# Fitting a nanobody to the strands of an opossum galectin

This site posed a problem of mixed chemistry. Its strands carried greasy leucine, isoleucine and phenylalanine side chains beside lysines, acids and backbone groups available for hydrogen bonding. A binder had to cover the hydrophobic surface without leaving the polar groups unpaired.

The target was a galectin from Monodelphis domestica, possibly a single domain of it: SLQKLEIKDLNLQPGTKIEIEGVIPPAPRHFVINCAQDHDTIGFHFNPRFNRFRDKNIIVCNFKKDDGWGNEQKDTNFPFKPGTQTKVCIDFEKTAFHVTLPNGCEIQFPNHLNLDTINLLEVKADFELRSLAFK

The starting binder was a 115-residue nanobody: EVQLVESGGGLVQAGESLRLSCAASGSIAGMEAVGWYRQPPGKQREGVAAIIRGGIIWYAESVKGRFAISKANAKNTVYLQMNSLRPEDTAVYYCKVQTEEDSYWGQGTQVTVSS

The predicted pose of the binder on its target:
Amino acid sequence: SLQKLEIKDLNLQPGTKIEIEGVIPPAPRHFVINCAQDHDTIGFHFNPRFNRFRDKNIIVCNFKKDDGWGNEQKDTNFPFKPGTQTKVCIDFEKTAFHVTLPNGCEIQFPNHLNLDTINLLEVKADFELRSLAFK
Amino acid sequence: EVQLVESGGGLVQAGESLRLSCAASGSIAGMEAVGWYRQPPGKQREGVAAIIRGGIIWYAESVKGRFAISKANAKNTVYLQMNSLRPEDTAVYYCKVQTEEDSYWGQGTQVTVSS
């Protein structure tokens, strides 16, 4: 079933590496990893879209403050495959989030909200979490 | 609403072990997460270990390999086995239970590790 997993009260500091492993189901539409203060304050919204809205095999990154989303950053380097186990590494830094994709390529997304900590990690939609590590 | 009572803290020497227990006033089966946090002297509270819905366990890097979290749903109890303790593990340790809507915290138990 679709799961929404929330890990609260993390108090992750800049310099923390978040390693996330999981299984993408066979017929996915998208999945989401949010690095946030709370549900209304998302410093980094990482949203690979297999088939969602008009996006096919596009990684969408954004931030959210209150009810407002920022401007989407889209990347066509899409290494995620339906029905496979995959790994995503997110480096939380003072100025940016750096994502290491399964193919070794990196996406950078500015820390637009200047978050000093990450208190909430969400993993949602078509991603069955298998392993989580903070380094 | 869940009430949590920690026990098992104390003063130990470096290299020794302690086992913390957290008794919950209600069912812990089906919670989003159950876990342990700690607040070292003069520092912010930090995560130590948690069991997430689905049985996934995470540990802070500083305790991985030394600490082991477990739970007994039939006893509504969460445990933290702390081996090879170090002076930097000195902190007030808090039990936390997370539902979909709220987090509940115990009052904390002091762990002091002397060099």
């Amino acid at each position: 079933s679709l799961q929404k997993l929330e890990i609260k009260d993390l108090n992750l500091q800049p310099g923390t590496k978040i390693e996330i492993e999981g299984v993408i189901p066979p017929a996915p539409r998208h999945f989401v990893i949010n690095c946030a203060q709370d549900h209304d304050t998302i410093g980094f919204h990482f949203n690979p879209r297999f088939n969602r809205f008009r996006d096919k095999n596009i990684i969408v990154c954004n931030f959210k403050k209150d009810d407002g989303w920022g401007n989407e950053q889209k990347d066509t380097n899409f290494p995620f495959k339906p029905g496979t186990q995959t790994k995503v590494c997110i480096d939380f830094e003072k100025t940016a989030f750096h994502v290491t994709l399964p193919n070794g390529c990196e996406i950078q997304f500015p820390n637009h909200l200047n978050l000093d900590t990450i208190n909430l990690l969400e993993v949602k939609a078509d991603f069955e979490l298998r392993s989580l590590a903070f380094k | 609403e869940v009430q949590l009572v920690e026990s098992g803290g104390g003063l130990v020497q470096a290299g020794e072990s302690l086992r913390l227990s957290c008794a919950a006033s209600g069912s812990i089966a089906g919670m989003e997460a159950v876990g342990w946090y700690r607040q070292p002297p003069g520092k912010q509270r930090e995560g130590v270990a948690a069991i997430i819905r689905g049985g996934i366990i995470w540990y802070a890097e500083s305790v991985k390999g030394r600490f082991a979290i477990s739970k007994a749903n039939a006893k509504n109890t969460v445990y933290l086995q702390m081996n090879s303790l170090r002076p930097e593990d000195t902190a007030v340790y808090y039990c936390k239970v997370q539902t979909e809507e709220d987090s509940y915290w115990g009052q904390g138990t002091q762990v002091t590790v002397s060099s």

All structures and binding outcomes here came from calculation, and none from experiment. Numbering is sequential along each chain and follows no antibody scheme. In each round, a script mutated the working design, the best nanobody so far, and the variant was compared with it.

## The binder's loops along the target's strands

At the start, the binder's CDR2 region lay against the target's Ile7, Leu10, Leu129, Arg130, Leu132 and Phe134. CDR3 and nearby framework residues formed polar contacts along the target's Glu6 to Asn11.

Round 1 put leucine in place of Ala33 and valine in place of Ile56, and computed binding went up. The small alanine in CDR1 had made no steady contact, whereas leucine reached the target's Ile7. In CDR2, valine kept isoleucine's packing on the target's Leu129 and Arg130 and added Ser131. The extra packing plausibly outweighed the loss of a hydrogen bond from the binder's Ser103 to the target's Asp9. Neither mutation could be credited alone, and both entered the working design.

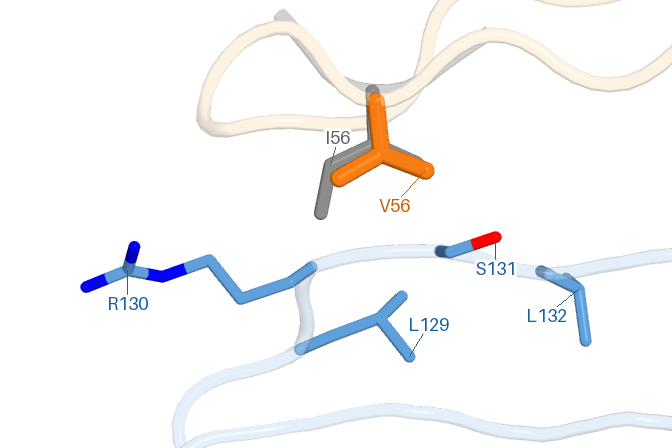
Valine in place of Ile56 near target residues Leu129 to Leu132, with the old side chain gray, the new one orange and the target's residues blue. Here and below, any dashes link polar atoms that lie close in one sampled model; only those that persist from model to model count as bonds in the text.

Round 2, with arginine in place of both Trp58 and Lys96, made the modelled interaction much weaker and yielded no reliable pose. Tryptophan had covered the target's Leu10, Leu132 and Phe134, an unlikely home for a charge. Lysine, in CDR3, had formed a salt bridge with the target's Asp9 and a hydrogen bond to the Lys8 backbone. Arginine preserved that charge but perhaps not the geometry.

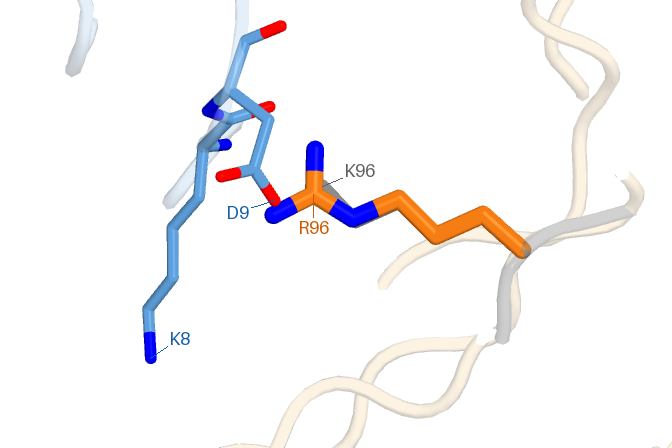
Arginine in place of Lys96, laid onto the earlier pose, beside the target's Lys8 and Asp9.

Leucine in place of Val56 and glutamate in place of Gln98 sent computed binding sharply down in round 3. The variant could not be placed with confidence. In CDR3, glutamine had hydrogen-bonded to the backbone of the target's Glu6 and Lys8. Its amide can both donate and accept hydrogen bonds, while a carboxylate only accepts, which may have mattered alongside leucine's added bulk.

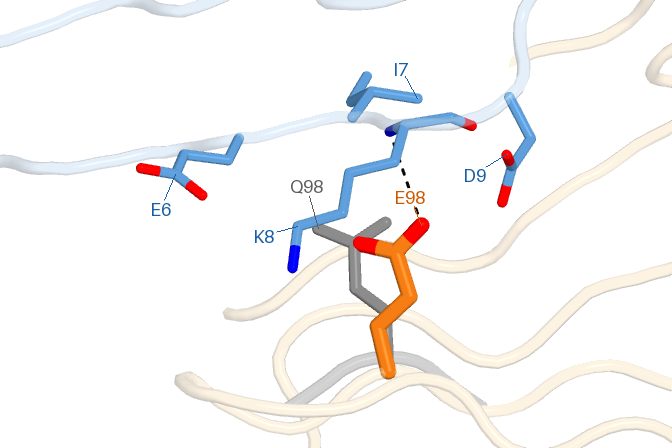
Glutamate in place of Gln98 beside target residues Glu6 to Asp9.

In round 4, leucine in place of Ile52 and isoleucine in place of Val56 left computed binding about level. Leucine packed on the target's Leu5 and Ile7, as its predecessor had. At position 56, isoleucine held the target's Leu129 but lost Arg130 and Ser131. The working design stayed as it was.

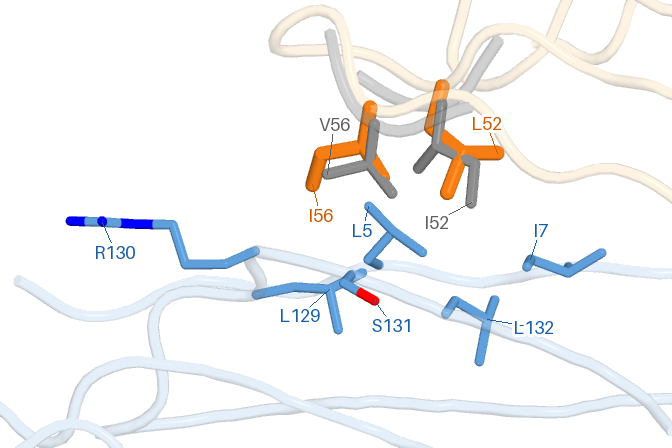
Leucine in place of Ile52 and isoleucine in place of Val56, with the target's Leu5, Ile7 and Leu129 to Leu132.

The round 5 variant, with methionine in place of Val56 and histidine in place of Gln98, underperformed badly in silico. Its binding position was uncertain. Histidine's rigid ring may have been unable to reproduce glutamine's backbone hydrogen bonds, or the long methionine may have fitted poorly where valine had met the target's Leu129 to Ser131.

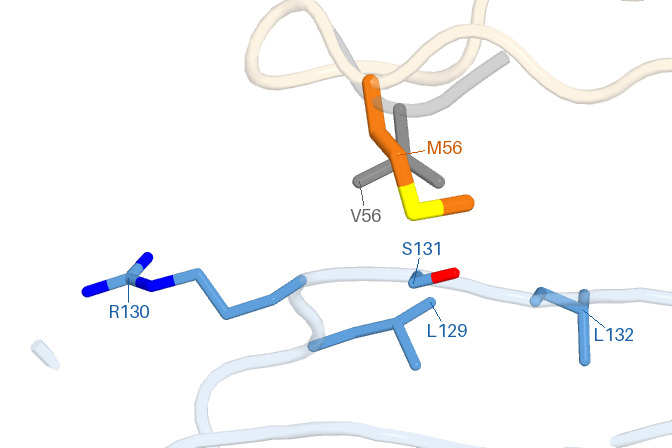
Methionine in place of Val56 near target residues Leu129 to Leu132.

With glutamine in place of Ile52 and serine in place of Lys96, round 6 gave a far weaker modelled interaction. No dependable complex emerged. A polar amide was presumably a poor partner for the target's Leu5 and Ile7, and the short, neutral serine could not form lysine's salt bridge with the target's Asp9.

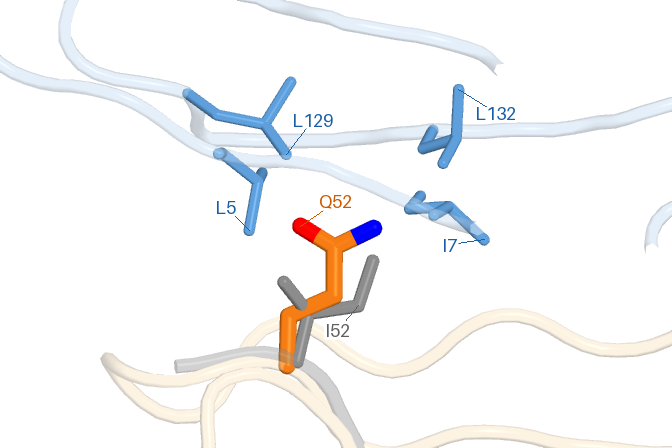
Glutamine in place of Ile52, overlaid on the earlier pose, with the target's Leu5, Ile7, Leu129 and Leu132.

## Around the target's Leu5, Ile7 and Phe134

Round 7 introduced methionine in place of Glu32 and phenylalanine in place of Trp58, and the modelled interaction got stronger. The CDR1 glutamate had only grazed the target's Lys4, Leu5 and Glu6, while methionine packed on Leu5. Phenylalanine kept the target's Phe134 and exchanged Leu10 and Leu132 for Ile7. The binder's Arg45 lost its backbone hydrogen bond to the target's Asn11. A better hydrophobic match may explain the net gain, and the pair was carried forward.

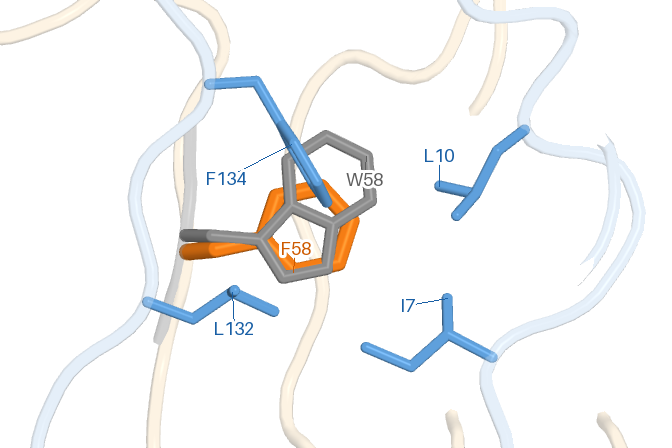
Phenylalanine in place of Trp58 among the target's Ile7, Leu10, Leu132 and Phe134.

Methionine in place of Arg53, alone in round 8, drove computed binding far down. This CDR2 arginine had merely brushed the target's Leu5, and methionine merely brushed Lys4. However, the binder's Phe58 lost its packing on the target's Ile7, so arginine may have helped position the loop indirectly.

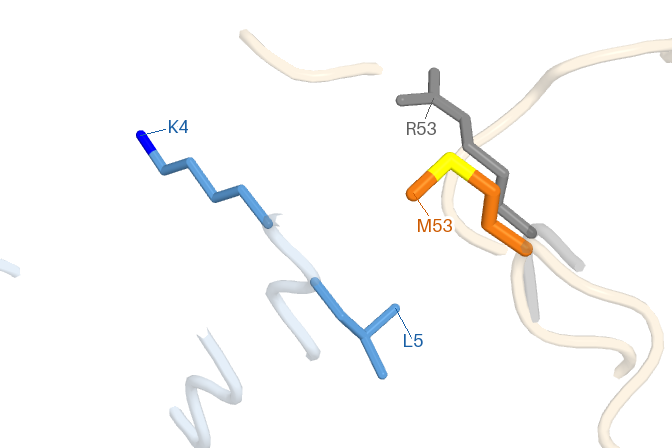
Methionine in place of Arg53 near the target's Lys4 and Leu5.

## CDR2, and CDR3 beside the target's Lys8

Round 9 combined isoleucine in place of Val56 with arginine in place of Ser103 and underperformed by a wide margin in silico. Isoleucine matched valine's packing on the target's Leu129 and Arg130. Serine had made little contact, whereas arginine packed on the target's Lys8 and Asp9 and formed a salt bridge with Asp9. It also brought its positive charge close to that of Lys8, a repulsion that may have outweighed the new bridge.

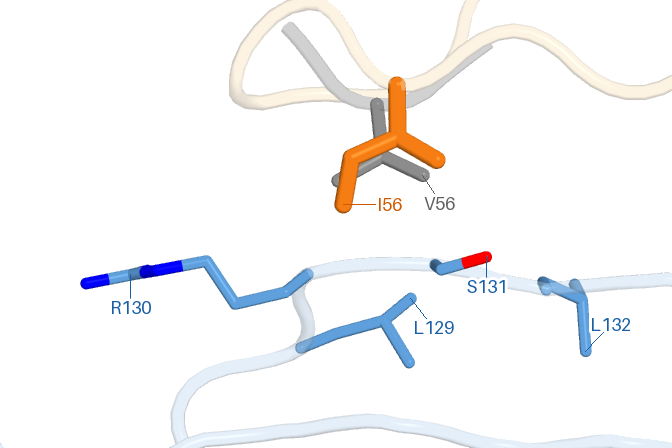
Isoleucine in place of Val56 near target residues Leu129 to Leu132.

Computed binding went steeply down in round 10, which put tryptophan in place of Ile57 and aspartate in place of Gln98. The pose became unreliable. Isoleucine had hardly touched the target's Leu132, so a large ring there may have disturbed CDR2 itself. Aspartate was shorter than glutamine and had no side-chain donor to offer the target's backbone.

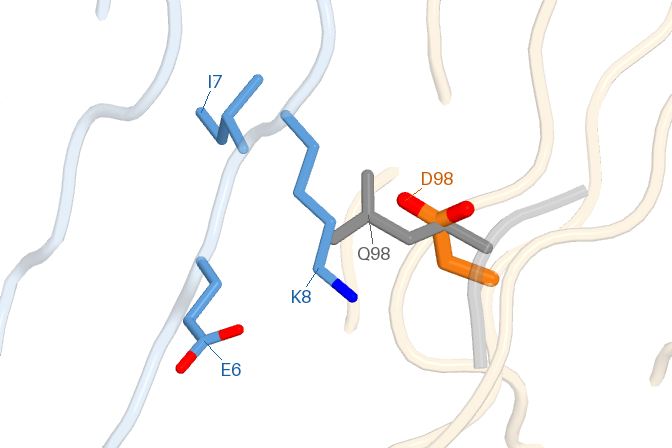
Aspartate in place of Gln98 beside the target's Glu6, Ile7 and Lys8.

In round 11, leucine in place of Ile52 and methionine in place of Ser103 greatly weakened the modelled interaction, leaving no trustworthy pose. Leucine had maintained contact with the target's Leu5 and Ile7 in round 4. Suspicion therefore leaned toward methionine, a long nonpolar chain where serine had sat lightly beside the target's charged Lys8 and Asp9.

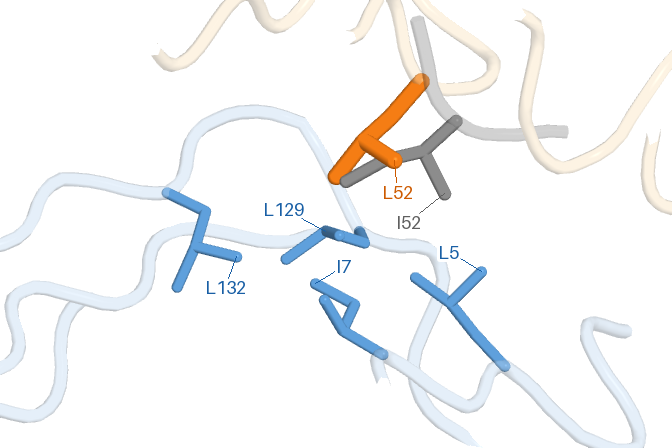
Leucine in place of Ile52 with the target's Leu5, Ile7, Leu129 and Leu132.

Glutamate in place of Phe58 and tyrosine in place of Ser103 underperformed heavily in silico in round 12. The binder's placement was unresolved. An acid had replaced the ring packed on the target's Ile7 and Phe134, where shedding its water would probably be costly. Tyrosine, like the other large residues tried at position 103, may also have crowded the polar contacts.

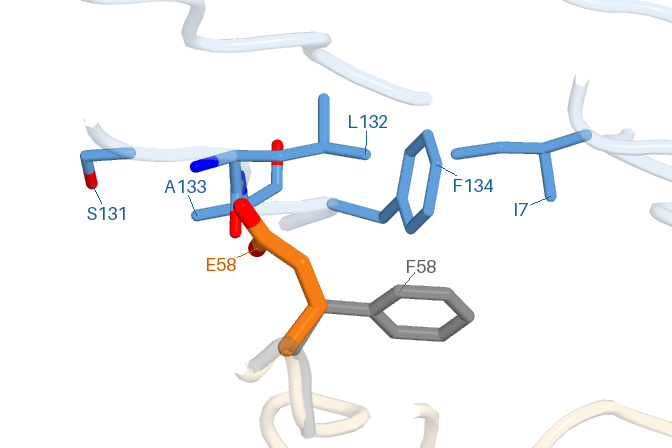
Glutamate in place of Phe58, laid onto the earlier pose, with the target's Ile7 and Ser131 to Phe134.

## The CDR2 turn and its flanks

Round 13 placed valine where Gly55 had been, and computed binding went far down. No convincing pose remained. Glycine had made no steady contact with the target, so lost contacts could not explain this. Glycine permits backbone angles that valine resists, and the CDR2 turn may have needed them.

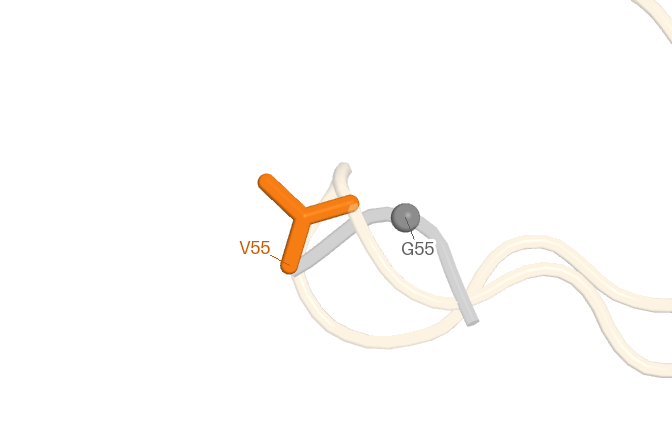
Valine in place of Gly55, with no target residue close enough to be drawn.

Aspartate in place of Phe58 and leucine in place of Glu101 made the modelled interaction much weaker in round 14. The complex was again uncertain. The CDR3 glutamate had only skimmed the target's Lys8, though its charge may have helped from a distance. The likelier problem was an acid facing the target's hydrophobic Ile7 and Phe134.

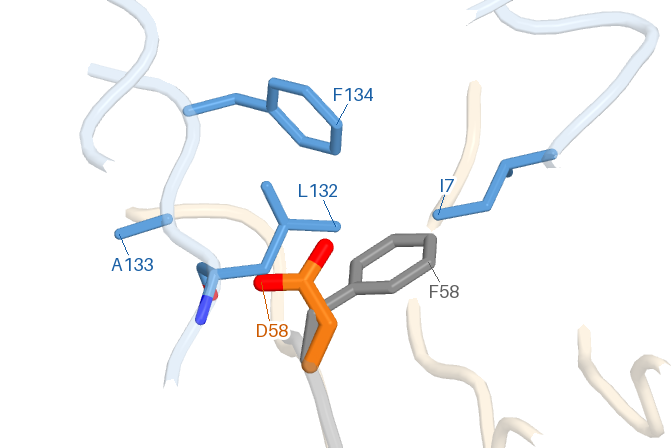
Aspartate in place of Phe58, overlaid on the earlier pose, with the target's Ile7 and Leu132 to Phe134.

With serine in place of Arg53 and tyrosine in place of Phe58, computed binding went down in round 15. Serine, like arginine, scarcely met the target's Leu5. Tyrosine retained the target's Ile7 and Phe134 and added Leu132, so the contacts did not account for the decline. Round 8 suggested that removing arginine contributed.

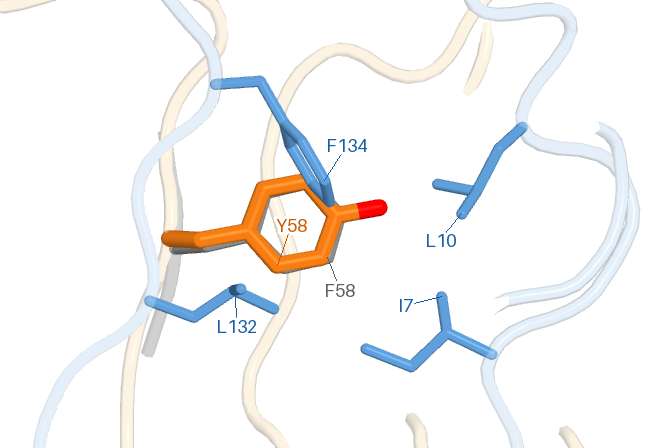
Tyrosine in place of Phe58 among the target's Ile7, Leu10, Leu132 and Phe134.

Leucine in place of Ile52, by itself in round 16, outperformed the working design in silico and was kept. Both isomers packed on the target's Leu5 and Ile7, so any advantage presumably lay in how leucine's more distant branch point fitted them. In hindsight, its partner mutations or the earlier background may have masked a benefit in round 4, and Met103 probably caused the drop in round 11.

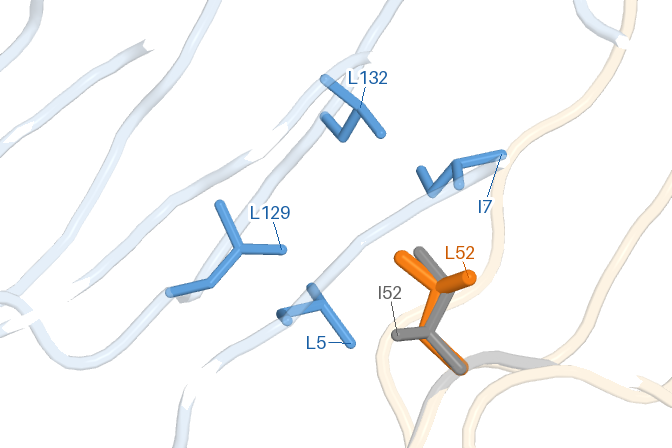
Leucine in place of Ile52 with the target's Leu5, Ile7, Leu129 and Leu132.

Round 17 put phenylalanine in place of Leu52 and tyrosine in place of Val56, and the modelled interaction got far weaker. It produced no credible pose. The aliphatic residues had rested on the target's Leu5, Ile7 and Leu129 to Ser131, and one or both rings may have been too bulky there.

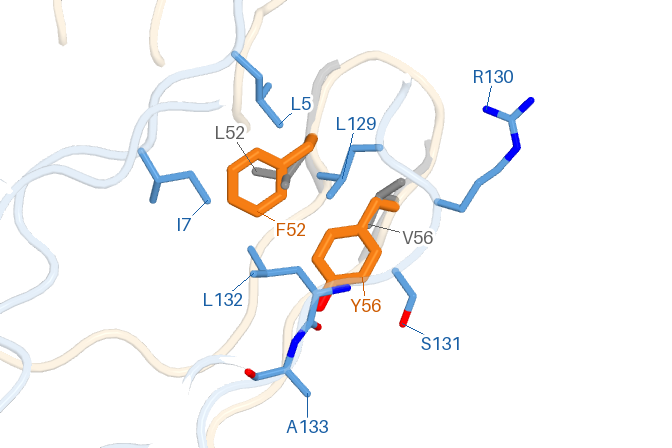
Phenylalanine in place of Leu52 and tyrosine in place of Val56, laid onto the earlier pose, with the target's Leu5, Ile7 and Leu129 to Ala133.

Aspartate in place of Leu52 sent computed binding sharply down in round 18, and the pose could not be established. Aspartate has roughly leucine's shape, which suggested that the trouble was its charge against the target's nonpolar Leu5 and Ile7.

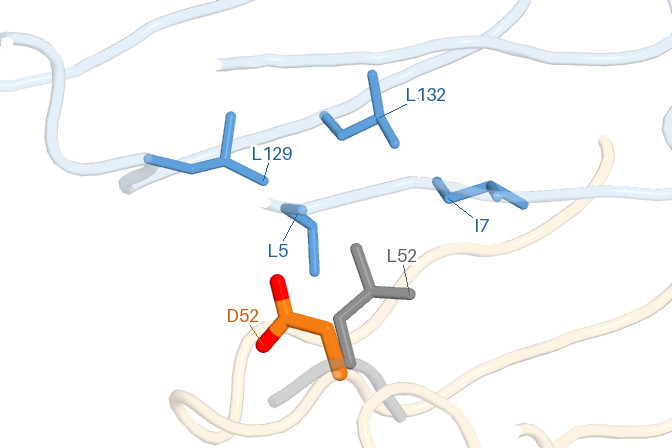
Aspartate in place of Leu52, overlaid on the earlier pose, with the target's Leu5, Ile7, Leu129 and Leu132.

## What the target wanted from a binder

The best design came from round 16 and carried Met32, Leu33, Leu52, Val56 and Phe58. It far outperformed the starting nanobody in silico, with a confidently predicted interface.

Its sequence was: EVQLVESGGGLVQAGESLRLSCAASGSIAGMMLVGWYRQPPGKQREGVAAILRGGVIFYAESVKGRFAISKANAKNTVYLQMNSLRPEDTAVYYCKVQTEEDSYWGQGTQVTVSS

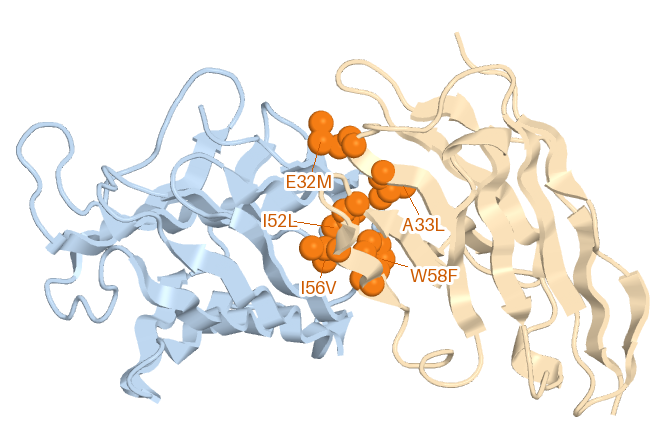
The whole final complex, with the target pale blue, the binder pale orange and the side chains that differ from the start as orange spheres.

The predictions favored moderately sized hydrophobic side chains over the target's strands. The binder's Met32 packed on the target's Leu5 and Glu6, and its Leu33 and Leu52 converged on Ile7, with Leu52 also covering Leu5. A compact valine at binder position 56 met the target's Leu129 to Ser131, and phenylalanine at 58 spanned Ile7, Leu132 and Phe134. Of these, only Leu52 showed a computed gain in isolation.

The predictions also favored keeping the original polar contacts. The binder's Gln98 supplied an amide for the target's Glu6 and Lys8 backbone, and its Lys96 supplied a positive charge for Asp9. In the framework, Tyr37 hydrogen-bonded to the target's Lys8 backbone, Gln44 did so to Asn11, and Trp105 packed on Asp9, though none of these was varied.

The clearest things to avoid in the binder, by these calculations, were an acid at position 52 and the loss of Arg53 or Gly55, despite their minimal contact. Paired mutations argued less directly against charge at 58, bulk at 56 or 103, and replacing Lys96 or Gln98.